# Nanobody design against a MoaD family protein from a Nitrososphaerales archaeon

Target sequence: MIKTQVRLLGDLREAMGKEKLEIELSSNLSLKELIEDKLLRYEKLEEHLIDPATKKIRTDIIILVNERSIESSIESEIVKDGDIITLAPVVAGG

Starting nanobody: QVQLQESGGGLVQAGGSLRLSCATSTHTFPIPIMAWFRQAPGKEREFVAVLNTNWGITDYANSVKNRFTISRDNAKNTVYLQMNSLKPEDTAVYYCAAVEVRIDGDWPREKTNWGQGTQVTVSS

Computed backbone of the complex, before any changes:
């Protein structure tokens, strides 16, 4: 049993009405699997993560693991017990 | 401190193509967001294209969609802007931007780094 926390910032926090989600996993998942299998199941989060025009994740969302930028793709980054995953909308350009 | 160097600009006839390059000065850590902006004389700097490396996704300003393509060469730490079907209104100085994220206590902090720009001139 893996317990992880997902932190939501900006309009994601506002949409969900909370900053943190506690997620339990029965096995080691990639970040991609965590997002697709757990996070997008929340209707309000899905509505604000997915750009309705492109049907893809918004280009302004940065993902952090334990306060660091990921070094690899979301497909290859594995979620570990106690990880804190942060989704942060950011603005490109100054 | 990431430094950015654009190249590949120049003079081209309408309908032509150019590829801009943006080389980064360091290979120390991933840069989650890379973007291109442009500024025509007498106008404000405007968004052109963005690549989010975390998700492997791109987006474009409507004025350049389907004509421009942003891409990255991870081996060279270089971002490209392929510019096809160029129009006189694409004439501008093109700037590369990189958004760094660092940890500051419990909050991520973002910093945008800009290159010096490369001139693109499209003649009729």
């Amino acid at each position: 049993m893996i317990k992880t926390q997902v932190r939501l910032l900006g309009d994601l926090r506002e949409a969900m009405g909370k900053e943190k989600l506690e997620i339990e996993l029965s096995s080691n998942l990639s970040l991609k699997e965590l997002i697709e299998d757990k996070l997008l199941r929340y209707e309000k989060l899905e509505e604000h993560l997915i750009d309705p025009a492109t049907k893809k994740i918004r280009t302004d969302i940065i993902i952090l693991v334990n306060e660091r930028s990921i070094e690899s793709s979301i497909e290859s980054e594995i979620v570990k017990d106690g990880d804190i995953i942060t989704l942060a909308p950011v603005v490109a350009g100054g | 401190q990431v430094q950015l160097q654009e190249s590949g600009g120049g003079l081209v006839q309408a309908g032509g193509s150019l590829r801009l390059s943006c080389a980064t000065s360091t290979h120390t850590f991933p840069i989650p967001i890379m973007a291109w902006f442009r500024q025509a004389p007498g106008k404000e700097r405007e968004f052109v294209a963005v690549l989010n490396t975390n998700w492997g996704i791109t987006d474009y300003a409507n004025s350049v969609k389907n004509r421009f393509t942003i891409s990255r060469d991870n081996a060279k730490n270089t971002v490209y802007l392929q510019m096809n079907s160029l129009k006189p209104e694409d004439t501008a100085v093109y700037y590369c931007a990189a958004v760094e994220v660092r940890i500051d206590g419990d909050w991520p902090r973002e910093k945008t780094n800009w290159g010096q720009g490369t001139q693109v001139t499209v003649s009729s």

The site combines hydrophobic target residues, including Ile61, Ile62, Ile63, Leu64 and Val90, with polar ones such as Thr59 and Glu71. All three CDR loops touch it. Numbering runs sequentially along each chain, without an antibody scheme.

Every structure and outcome here is a computational prediction, not an experimental measurement. Each round is built on and compared with the reference, the best design so far.

## Round 1: T112S

T112S scores level with the reference and is not kept. Thr112 in CDR3 only grazes the target's Gly93 and Gly94, and serine makes no lasting contact, so the lost methyl group seems to matter little.

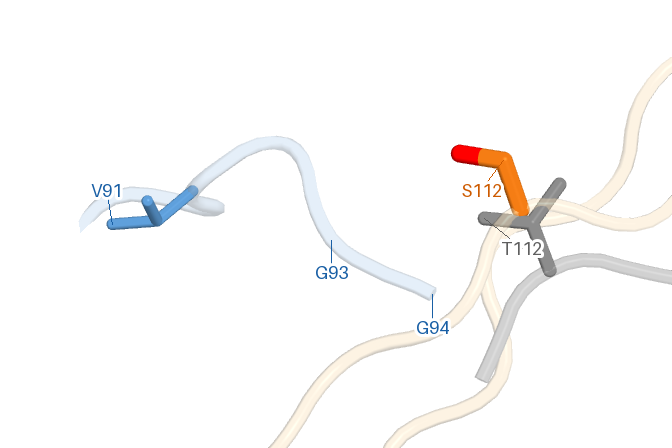
T112S near target Val91, Gly93 and Gly94, with the old side chain gray, the new one orange and target residues blue. In every panel, a dashed line is a polar contact in that particular model; the text follows the consensus of the predictions, so the two can differ.

## Round 2: I33G/I57V

I33G/I57V is predicted to weaken binding sharply and is dropped. In the reference, CDR1's Ile33 rests against target Ile62 and Val90, and CDR2's Ile57 against target Ile57 and Thr59. The variant cannot be placed reliably. Glycine removes a whole hydrophobic side chain, a plausible cause, but this round cannot separate the changes.

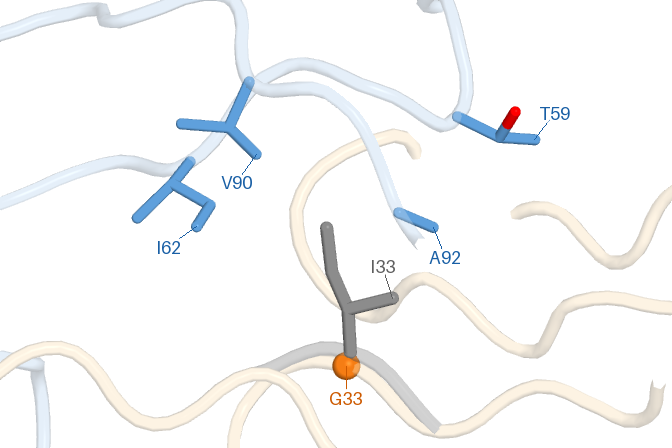
I33G overlaid on the earlier pose, with target Thr59, Ile62 and Val90.

## Round 3: I33W

I33W comes out far behind in the prediction, so Ile33 stays. No convincing complex emerges. Tryptophan is hydrophobic too, but its rigid double ring is probably too large for the space beside target Ile62 and Val90.

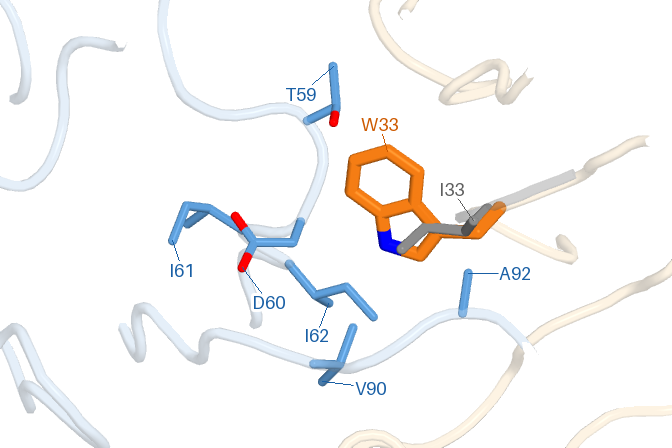
I33W overlaid on the earlier pose, with target Thr59 to Ile62 and Val90.

## Round 4: D106N

D106N is predicted to be tolerated, with no gain, and is not adopted. CDR3's Asp106 brushes target Arg7, while the neutral asparagine brushes Arg7, Leu9 and Glu19. Elsewhere, binder Phe29 reaches target Glu71 and binder Asn54 reaches Ile70 and Ile74, without net benefit.

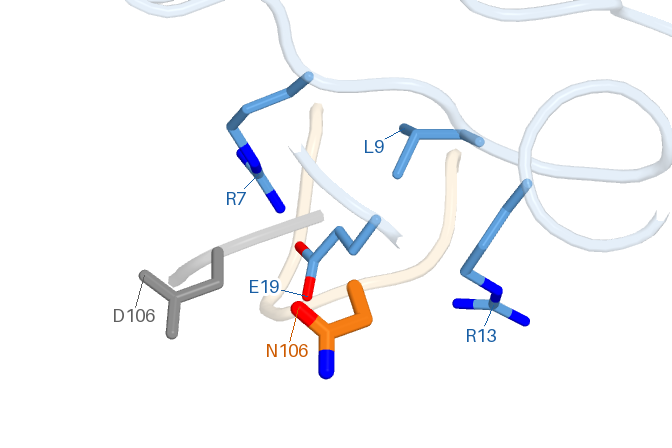
D106N with target Arg7, Leu9, Arg13 and Glu19, the old binder overlaid on the new pose.

## Round 5: I57Y

The predicted effect of I57Y is negative, and it is discarded. The binder's isoleucine lies against target Ile57 and Thr59, whereas tyrosine leaves the binding mode uncertain. A long aromatic side chain may not fit against this target loop.

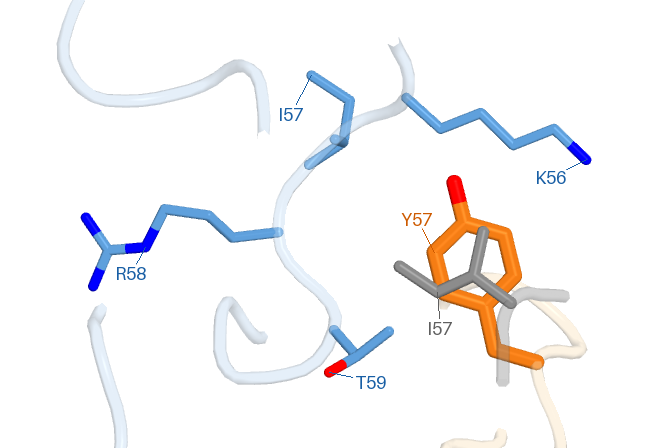
I57Y beside target Lys56, Ile57, Arg58 and Thr59.

## Round 6: W55A

W55A is predicted to be severely damaging and is rejected. CDR2's Trp55 nestles among target Ile35, Ile57, Ile61, Ile63, Ile74 and Leu87, and hydrogen-bonds to the Ile61 backbone. Alanine yields no dependable pose, presumably because a methyl group leaves this hydrophobic pocket largely empty.

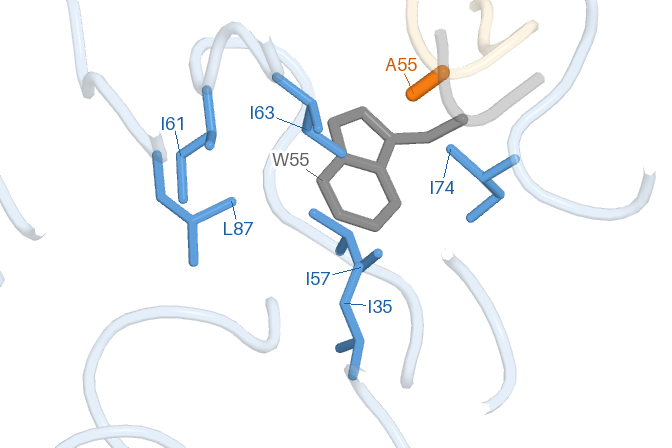
W55A among target Ile35, Ile57, Ile61, Ile63, Ile74 and Leu87.

## Round 7: E110Q

E110Q scores far below the reference, so Glu110 remains. This CDR3 glutamate leans on target Val90, and with glutamine the nanobody has no well-defined placement. The contacts do not explain the loss, since the side chains are similar in shape and no salt bridge to the target is seen.

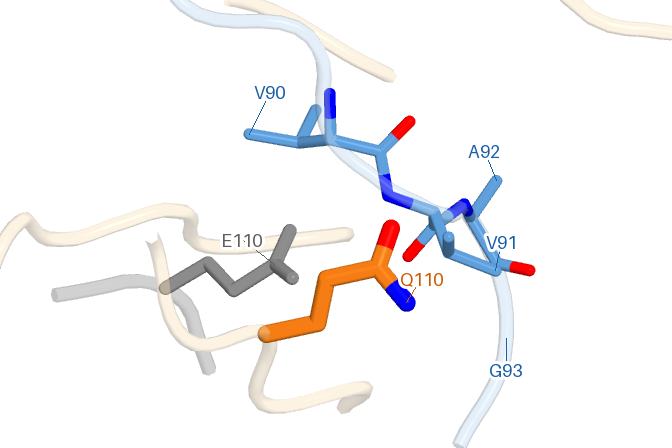
E110Q overlaid on the earlier pose, with target Val90 to Gly93.

## Round 8: W55F

W55F is predicted to strengthen binding and becomes the reference. Phenylalanine keeps tryptophan's contacts with target Ile35, Ile57, Ile61, Ile63 and Ile74 and adds Ile62, while giving up Leu87 and the hydrogen bond to Ile61. That bond is evidently dispensable. The smaller, wholly nonpolar ring may sit more comfortably among the isoleucines while still filling space that alanine cannot.

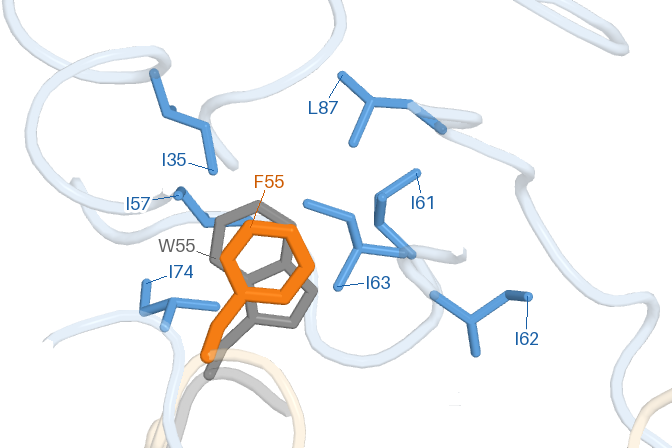
W55F among target Ile35, Ile57, Ile61 to Ile63, Ile74 and Leu87.

## Round 9: P30H/I103Q

P30H/I103Q comes out about even in the prediction, and neither change is kept. In CDR1, histidine hydrogen-bonds to target Glu71, which proline rests against. In CDR3, glutamine gives up isoleucine's packing against target Leu9 and Leu64 and only skims Glu67. A gain may offset a loss, or both changes may be neutral.

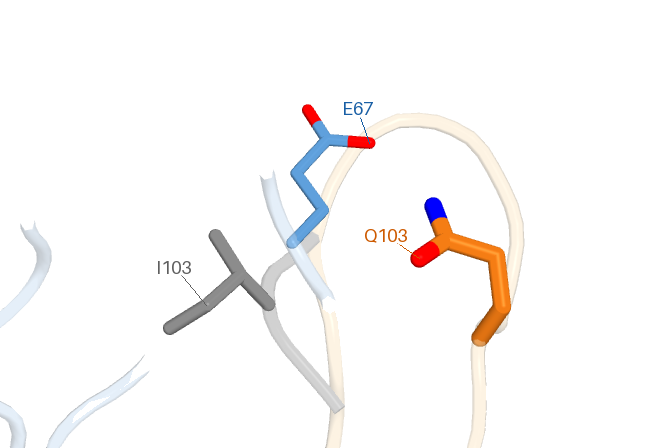
I103Q near target Glu67, the old binder overlaid on the new pose.

## Round 10: T53R

The predicted effect of T53R is neutral, leaving the reference unchanged. CDR2's Thr53 has no stable contact with the target, while arginine hydrogen-bonds to the backbone of target Glu71. Such a bond may barely repay the cost of ordering a long side chain and displacing water.

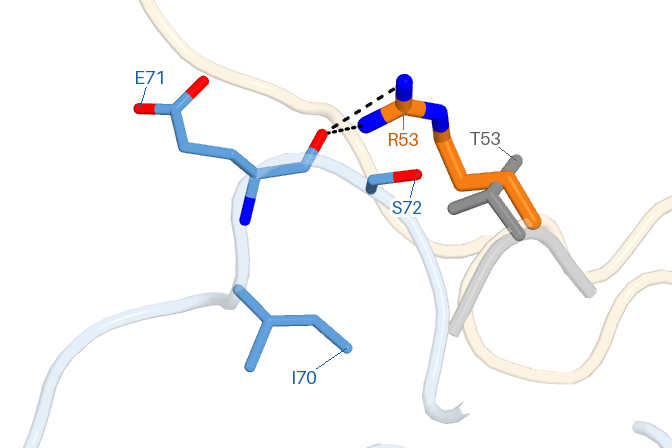
T53R beside target Ile70, Glu71 and Ser72.

## Round 11: I57L

I57L scores about the same as the reference and is set aside. Leucine keeps the contact with target Ile57 but trades Thr59 for Lys56. New contacts from binder Asp106, Trp107 and Trp114 bring no overall gain. Moving the branch point in a side chain of equal size appears to make little difference.

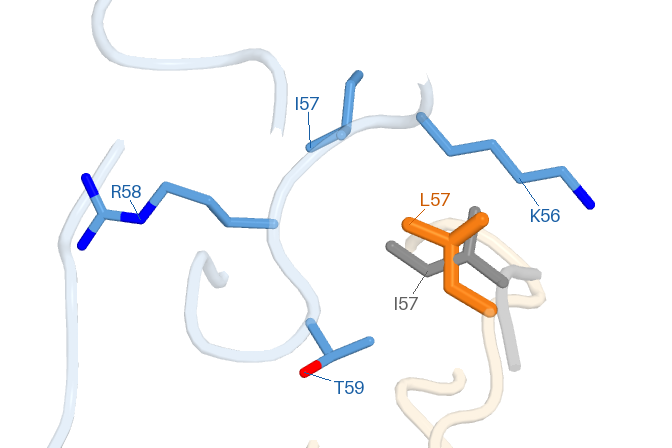
I57L beside target Lys56, Ile57, Arg58 and Thr59.

## Round 12: F55T/I103A

F55T/I103A is predicted to weaken binding greatly and is abandoned. It removes both the ring in the target's isoleucine pocket and the CDR3 side chain against target Leu9 and Leu64, and no trustworthy pose remains. Given W55A, a small polar residue at 55 is the likelier cause, although neither change is tested alone.

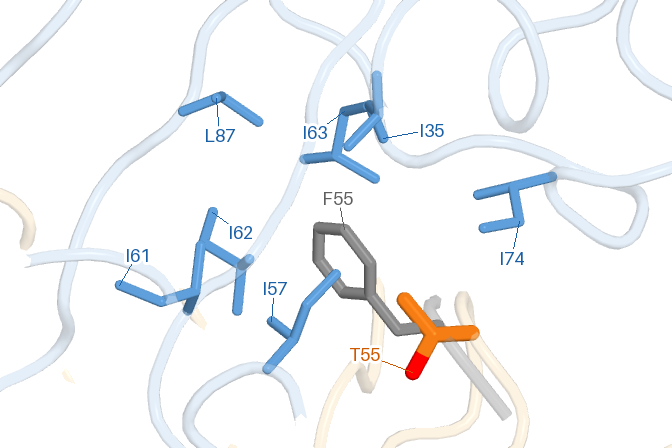
F55T overlaid on the earlier pose, with target Ile35, Ile57, Ile61, Ile63 and Ile74.

## Round 13: D106L

D106L is predicted to leave binding essentially unchanged, and Asp106 stays. In the current reference, the aspartate forms a salt bridge with target Arg13 but also lies near the like-charged Glu19. Leucine only grazes these residues and Leu9. Attraction and repulsion may roughly cancel, which would also fit the neutral D106N.

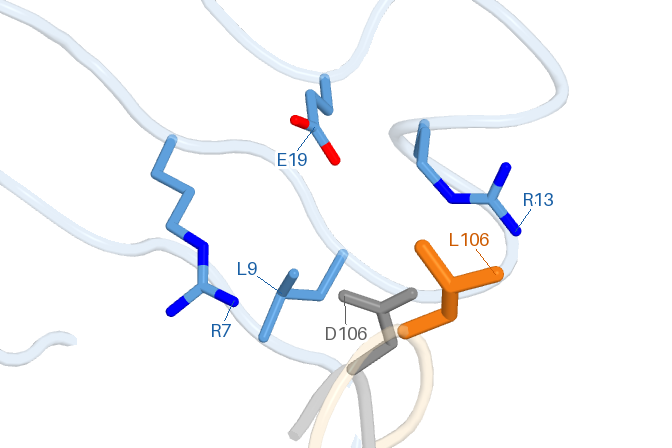
D106L near target Arg7, Leu9, Arg13 and Glu19.

## Round 14: I57V

I57V comes out ahead in the prediction and is carried forward. Valine keeps the contact with target Thr59 and exchanges target Ile57 for Lys56. With tyrosine unfavorable and leucine neutral, this loop seems to prefer a compact neighbor. The result also points to I33G as the problem in round 2, though that design still had Trp55.

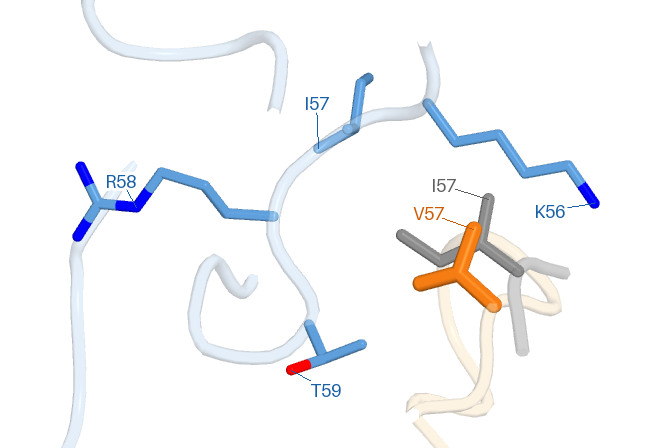
I57V beside target Lys56, Ile57, Arg58 and Thr59.

## Round 15: I33L/P108L

I33L/P108L is predicted to be advantageous, and both changes enter the reference. Leu33 meets target Ile62 and Val90, as isoleucine does. In CDR3, Pro108 only brushes target Leu9, Ala88 and Pro89, whereas Leu108 settles against Ala88. Binder Phe55 loses its contact with Ile62, and Val101 loses Val90. Better hydrophobic fit may explain the gain, but neither change can be credited alone.

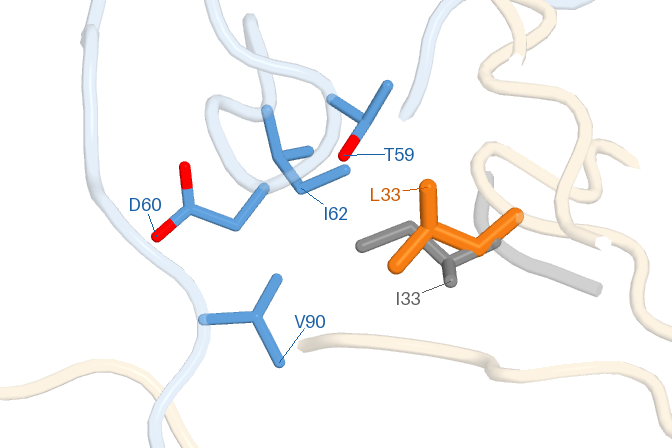
I33L with target Thr59, Asp60, Ile62 and Val90.

## Round 16: T53R

On this reference, T53R scores far below the unchanged design and is rejected. Thr53 lightly touches target Ser72 and Ser73, and arginine gives no reliable complex. The same change is neutral in round 10, so the intervening I57V/I33L/P108L may leave less room for it, though the contacts do not show how.

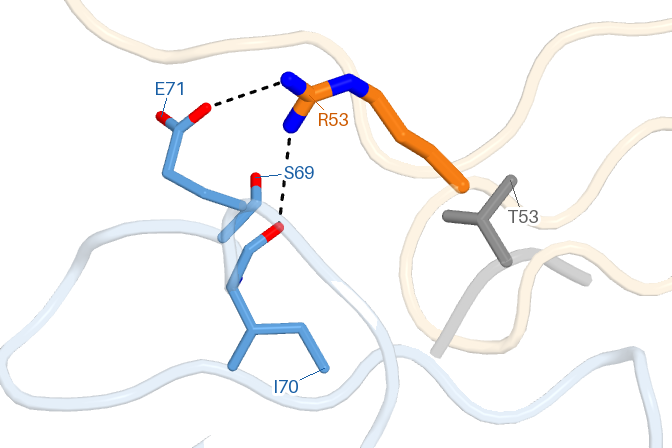
T53R beside target Ser69, Ile70 and Glu71.

## Round 17: D59N

D59N comes out behind in the prediction and is not kept. Both aspartate and asparagine at this CDR2 position make only glancing contact with target Thr59. Elsewhere, binder Leu33 loses target Ile62 as Phe55 and Leu108 gain it, and Ile103 loses Thr86. The cost may therefore come indirectly, through shifted packing.

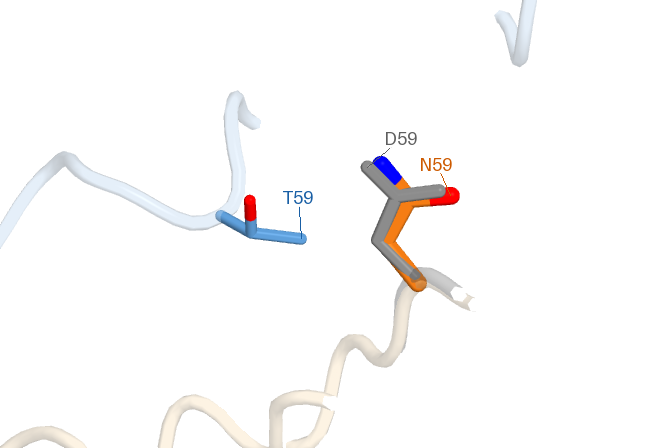
D59N beside target Thr59.

## Final design

The best design carries I33L/W55F/I57V/P108L and scores far above the starting nanobody, with moderate confidence in its predicted interface.

Final sequence: QVQLQESGGGLVQAGGSLRLSCATSTHTFPIPLMAWFRQAPGKEREFVAVLNTNFGVTDYANSVKNRFTISRDNAKNTVYLQMNSLKPEDTAVYYCAAVEVRIDGDWLREKTNWGQGTQVTVSS

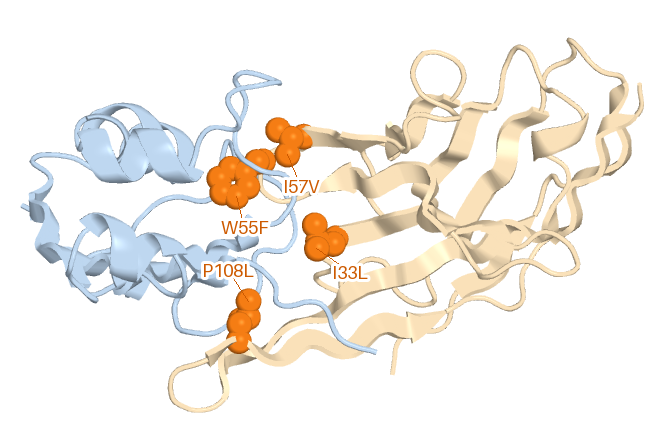
The final complex, with the target pale blue, the binder pale orange and changed side chains as orange spheres.

## What the predictions favor

The predictions favor an aromatic anchor at binder position 55, in the pocket of target Ile35, Ile57, Ile61, Ile63 and Ile74, with phenylalanine ahead of tryptophan. Beside it, Asn52 and Asn54 hydrogen-bond to the target backbone, though neither is varied. Position 33 suits a medium aliphatic side chain against target Ile62 and Val90, and position 57 a compact valine against Lys56 and Thr59. Leu108 against target Ala88 is favored, but is tested only together with Leu33.

Positions 106 and 112 tolerate the changes tried, and added hydrogen bonds to target Glu71 bring no clear predicted gain. The predictions argue against small residues at 55, tryptophan and probably glycine at 33, tyrosine at 57, and arginine at 53 in the final design. They also favor keeping binder Asp59 and Glu110 over their neutral amides, even though their contacts look modest.